User: A phenylalanine lies among leucines and charged residues on one helix of the penicillinase repressor from Eubacteriales. How do mutations change a minibinder designed for a site that includes it?
Target sequence: MLAKGKTWSPTRREQDVLEVLWTGEKPMTASEIVNANPELTMNTVQAVLRKLLGQKIIEVADIVYSGTVLSRSYRPLISHDEFISSQFSQDLERLNKTISKPSLLKTLFDAEKDRDRVKAEIEELEQMLDEYRKKLQ
Starting binder: PSEEERRRERKKLAAALLAIIRIILKLIVYILNKKIFKRLKKEGGKNYLQKYFKERKKLREIQDGIISIAAIILSAAAQ

A model of the two together, with the target as the first chain:
């Protein structure tokens, strides 16, 4: 389970492996993961699985036969929805830190040629800001 | 305000707009991938997962292309 407020930004390969695990309806071995997504090599999958195990993002579910060889099968510890929600929360957090809201509004108002429209928009914003100010008390 | 200060503000705006585009594209791709997966699973057949990941790859390439084009346009506008 990803803790709220913690950031984890998977590499493309890590996300690819997790996507295979989430689309599978059962725990999967490294061989099954490679077979499901031809872009992944066995070496890449094995390295990613080891890293995700250490991060406690996945776990070993069972030991099963893969052909004649015993192999670990893996299951994700976080759901796809939990991951997507966490990623969007992180994206929104970064966006909120990247832009100065006052600077953005100033630029948009400066670009608008209709001065009456700008006046009306300012009145709406003043009302919205007053409502927010009350909520912060 | 100096021209350098104005240029800095344009670059900040460009970065914010690109971030918004990335978020919107992530949402669209997520929805499309779910629809593609449901369709391929319902059709069944051998290797439906392989077909899904092939289609997913095409969507990712389109997403990367759109982001690259947007970044070029926004960088030019911030000059």

Model: Structures and outcomes here are computed, not measured, so every verdict on binding is a prediction from a modeled interface score. The binder's first helix runs past that residue, the target's Phe88, while its second faces the target's Arg12, Asp16, Glu19 and the loop around Asn37.

User: What do the binder mutations A15S and L27A do?

Model: The score is essentially level, and the starting design stays. Position 15 makes no lasting contact either way. Ala27 meets the target's Phe88, which Leu27 does not, without evident benefit.

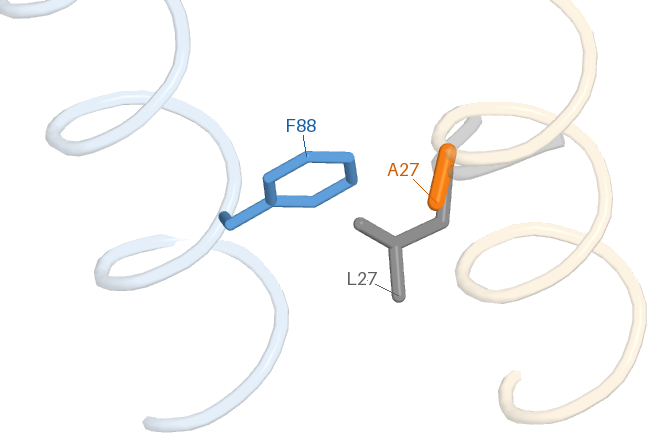
L27A beside the target's Phe88, with the old side chain gray, the new one orange and target residues blue. Only one of the repeated predictions is pictured each time, with dashes for its possible hydrogen bonds; a bond that most other predictions lack is treated as absent in the text.

User: What about I23M, K26I and R56T?

Model: This variant is inferior by the score. Met23 extends its packing to the target's Leu92, but Ile26 gives up a salt bridge to the target's Asp91, and Thr56 loses those to Asp16 and Glu19. Removing positive charges opposite these acids may be the cost.

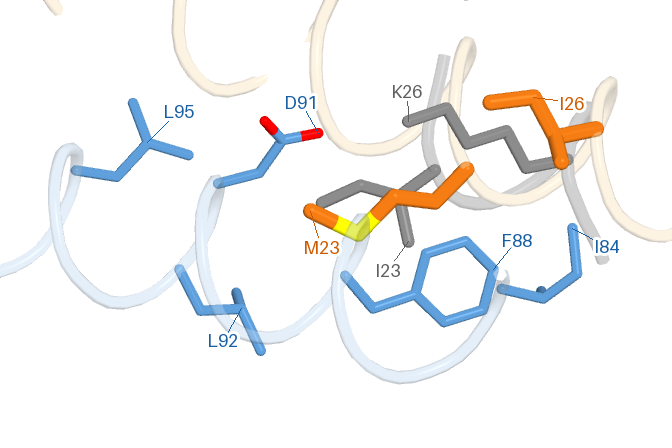
I23M and K26I with the target's Ile84, Phe88, Asp91 and Leu92.

User: And F37Y with R56A?

Model: By the score, the pair is inferior to the start. Tyr37 hydrogen-bonds to the backbone of the target's Thr23, a residue Phe37 rests against. Ala56 is too short and lacks the charge to pair with the target's Asp16 and Glu19, which probably outweighs the new bond.

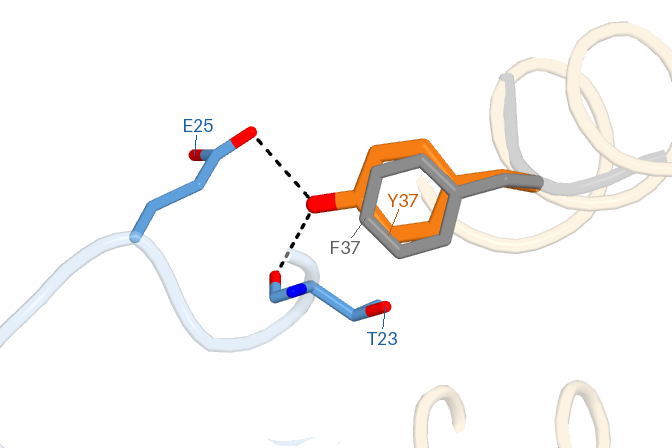
F37Y near the target's Thr23 and Glu25.

User: How do L27Y, F53Y and R56M fare?

Model: They give an inferior score. Tyr27 only grazes the target's Ile84, while Tyr53 adds contact with its Ala36 and a hydrogen bond to its Thr23. Met56 still lies against the target's Glu19 but forms no salt bridges, hinting that a long side chain cannot substitute for charge.

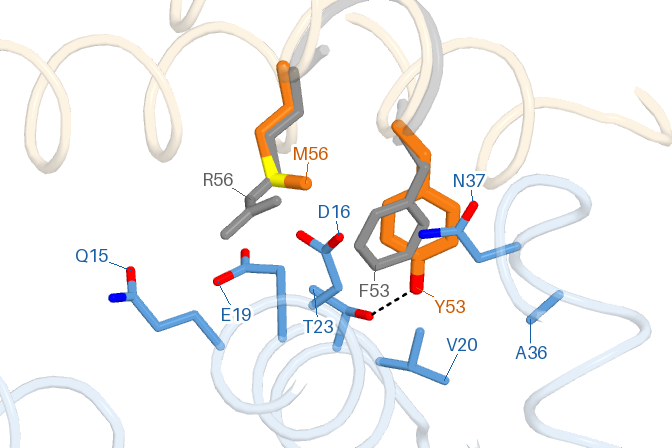
F53Y and R56M among the target's Asp16, Glu19, Val20 and Thr23.

User: What happens with K11Q and F53H?

Model: This variant is superior by the score and becomes the best design so far. His53 keeps phenylalanine's packing on the target's Glu19, Val20 and Asn37, reaches Ala36 and hydrogen-bonds to Thr23. A polar ring plausibly suits this partly polar patch, although K11Q, away from the interface, is not tested separately. The binder's Arg56 now forms a salt bridge only with Asp16.

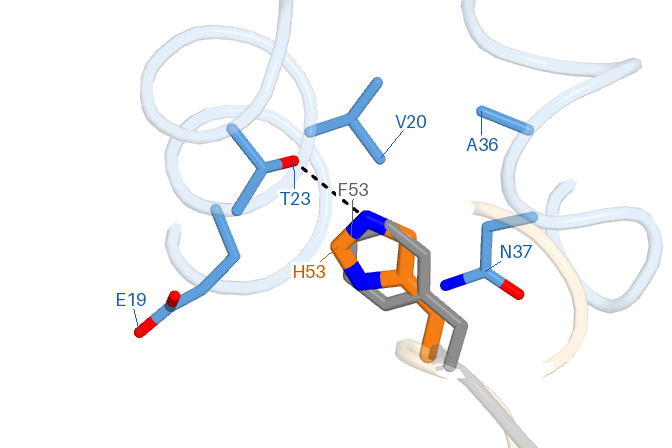
F53H with the target's Glu19, Val20, Thr23, Ala36 and Asn37.

User: Building on that, what of H53Y, R56A and K57R?

Model: The result is far inferior by the score. Tyr53 reproduces histidine's contacts, and Arg57 keeps the salt bridge to the target's Glu39, though not the packing. Ala56 abandons the target's Asp16 and Glu19, making it the likeliest cause, and the binder's Lys41 also loses its bridge to the target's Glu25.

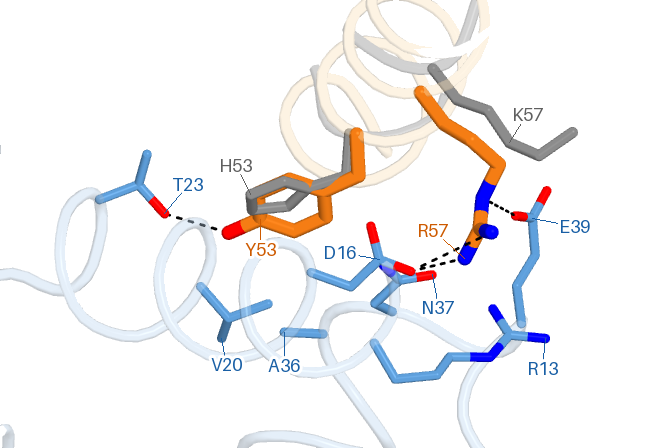
H53Y and K57R near the target's Val20, Thr23, Asn37 and Glu39.

User: What follows from A16R, K26F and R56Y?

Model: The score is far inferior, and no reliable bound arrangement emerges, so new contacts cannot be read. The mutations remove the salt-bridge partners of the target's Asp91 and Asp16, and put a large charged residue where alanine brushes its Leu95 and Thr98. Any of these could contribute.

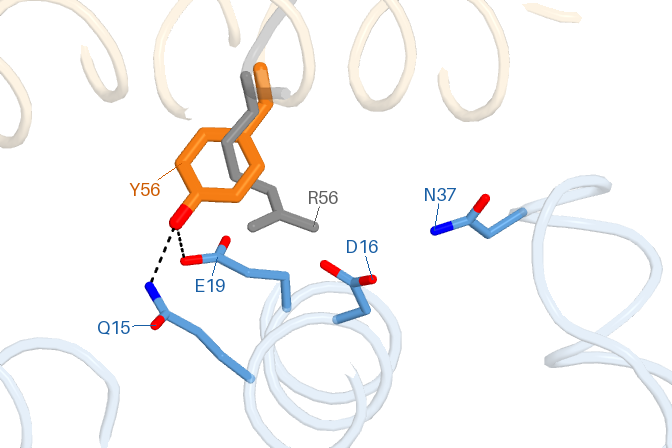
R56Y with the target's Gln15, Asp16, Glu19 and Asn37.

User: And A15Q, K26W and L49Q?

Model: By the score, this variant is far inferior. Trp26 lies against the target's Ile84, Gln87 and Phe88 but forfeits the Asp91 salt bridge, even as the binder's Arg22 picks one up. Gln49 loosens leucine's packing on the target's Thr23 and Ala36, while position 15 still just skims its Thr98. Extra aromatic contact apparently cannot offset the losses.

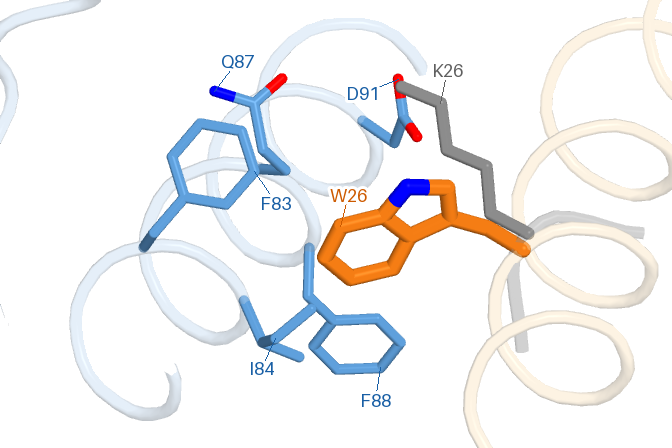
K26W beside the target's Ile84, Gln87, Phe88 and Asp91.

User: How about Y30W, H53I and R60W?

Model: These score as far inferior, with no trustworthy placement of the binder. They replace Tyr30 on the target's His80 and Ile84, His53 with its bond to the target's Thr23, and Arg60 with its bridge to the target's Asp16. The blame cannot be divided.

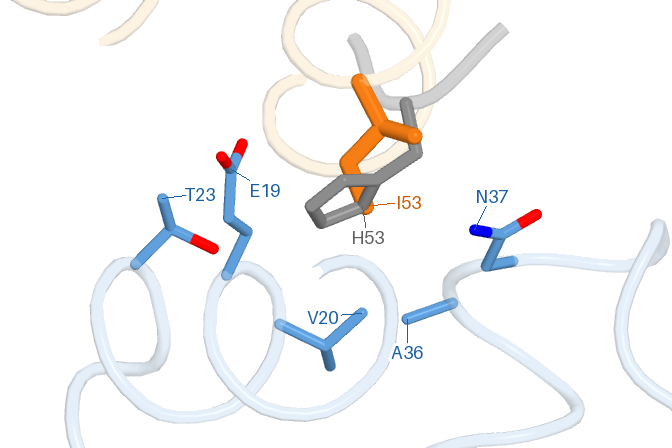
H53I among the target's Glu19, Val20, Thr23 and Asn37.

User: What do A19E, I20L and Q50D bring?

Model: A far inferior score. Asp50 retains the target's Pro38 but loses Ala36 and the hydrogen bond to Asn35's backbone, perhaps because aspartate is shorter and normally cannot donate one. Leu20 sits more loosely than isoleucine on the target's Leu95, and Glu19 of the binder brings a charge near that same nonpolar residue.

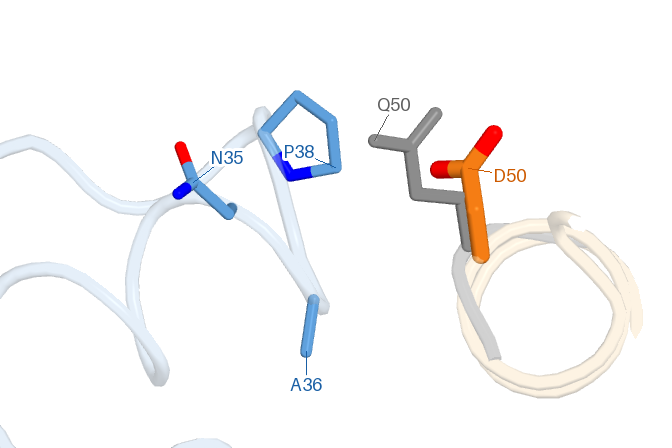
Q50D beside the target's Asn35, Ala36 and Pro38.

User: What about Y30H, I36T and K54R?

Model: The score hardly moves, and the best design so far stands. His30 keeps the target's Ile84 but lets go of His80, which seems tolerable. Binder positions 36 and 54 have no persistent contacts before or after.

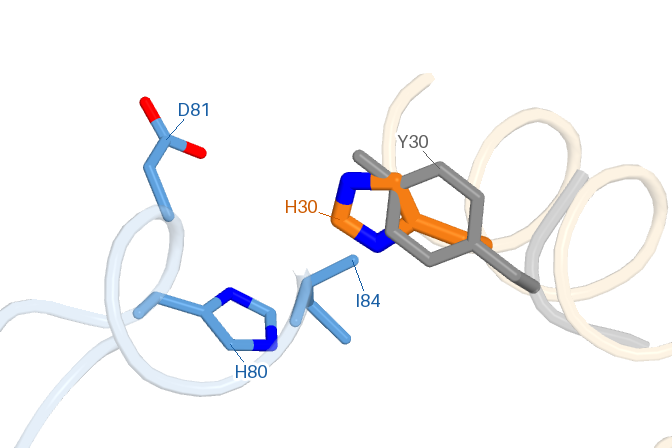
Y30H with the target's His80, Asp81 and Ile84.

User: And I23M with I69T?

Model: They are on a par by the score, so neither is kept. Flexible Met23 adds the target's Leu92 to Phe88 and Asp91, without a clear gain. Position 69 stays off the interface.

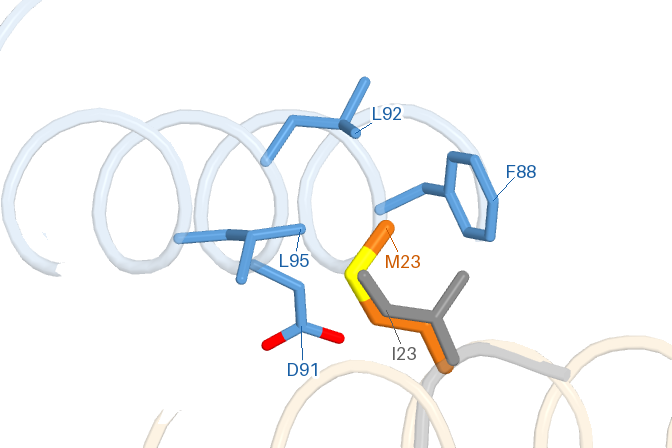
I23M with the target's Phe88, Asp91, Leu92 and Leu95.

User: What of A19L, I23M and I62K?

Model: The score is superior, making this the best design so far. Where alanine scarcely reaches the target's Leu95, Leu19 packs against both it and Arg94. Met23 again reaches the target's Leu92, and position 62 makes no steady contact. Since I23M brings no gain alongside I69T, added nonpolar packing from Leu19 is the likeliest explanation, though it is not isolated.

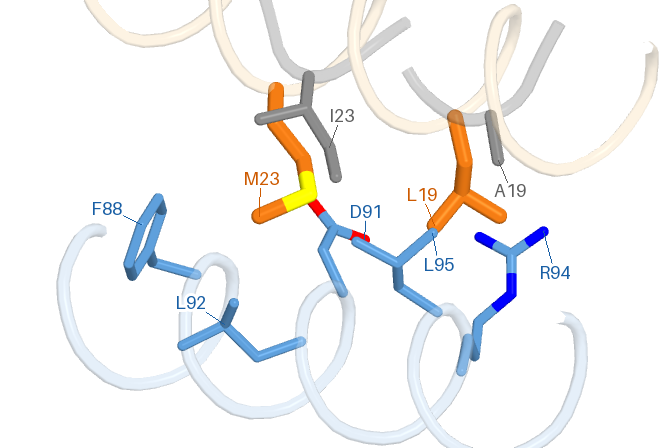
I23M and A19L against the target's Phe88, Leu92, Arg94 and Leu95.

User: From there, how do F37L and K57P do?

Model: The variant is inferior by the score. Leu37 has only slight contact with the target's Thr23, where the phenylalanine ring packs. Pro57 loses the salt bridge and packing with the target's Glu39, and proline may also distort the binder's second helix.

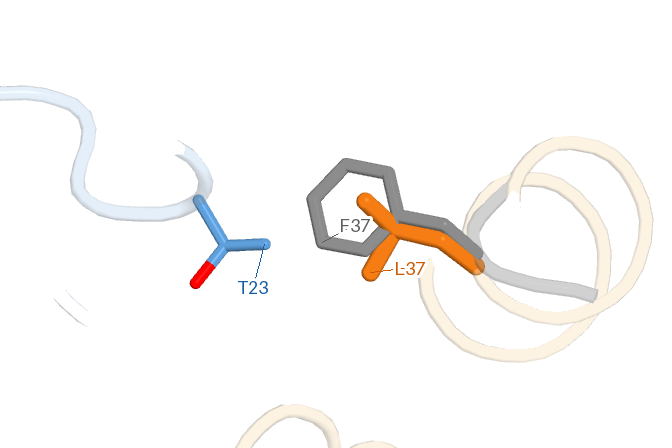
F37L beside the target's Thr23.

User: And Y30H with I72V?

Model: The score shows no real difference, and neither is carried forward. His30 packs on the target's His80 and Ile84 but lacks tyrosine's hydrogen bond to Asp81, suggesting that bond is dispensable. Position 72 is away from the target.

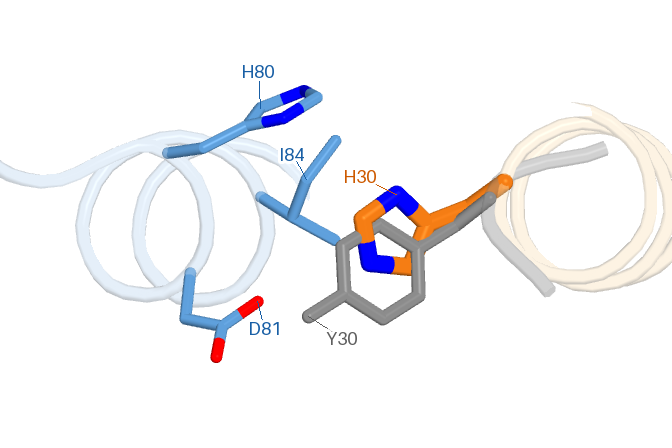
Y30H near the target's His80, Asp81 and Ile84.

User: What happens with K12N and H53V?

Model: This pair is far inferior by the score. Val53 keeps only the target's Asn37, losing Glu19, Val20 and the Thr23 hydrogen bond. Position 12 grazes the target's Thr98 either way, though the binder's Glu9 loses its bond to Ser103. Small, branched valine probably leaves the ring's space unfilled.

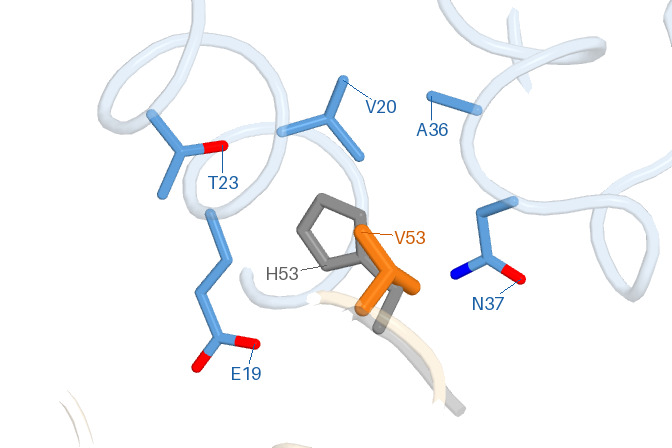
H53V with the target's Glu19, Val20, Thr23, Ala36 and Asn37.

User: Which design is best overall?

Model: The one carrying K11Q, A19L, I23M, F53H and I62K. It is far superior to the start by the score, and its interface is predicted with confidence.
Final binder: PSEEERRRERQKLAAALLLIIRMILKLIVYILNKKIFKRLKKEGGKNYLQKYHKERKKLREKQDGIISIAAIILSAAAQ

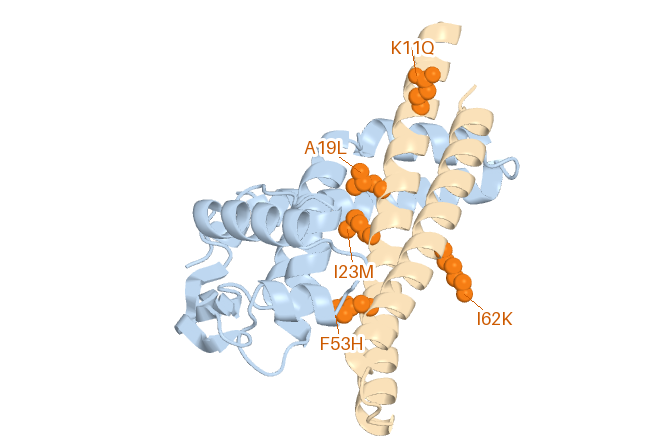
The final complex, with the target pale blue, the binder pale orange and side chains that differ from the start as orange spheres.

User: So what does this target want from a binder?

Model: On the binder's first helix, the predictions favor nonpolar residues, Leu19, Ile20 and isoleucine or methionine at 23, along the target's Phe88 to Leu95 stretch. They also favor Lys26 opposite the target's Asp91, tyrosine or histidine at 30 against its Ile84, and Phe37 on its Thr23.

On the second helix, they favor Leu49 and a ring at 53, with histidine both packing and hydrogen-bonding to the target's Thr23, plus Gln50 for the backbone of its Asn35. Positive residues at 56, 57 and 60 meet the target's acidic Asp16, Glu19 and Glu39, and every variant replacing Arg56 is inferior.

The predictions argue against uncharged residues at 26 or 56, branched aliphatic ones at 53, acids at 19 or 50 and proline at 57. Because these mutations come in groups, each preference remains an inference.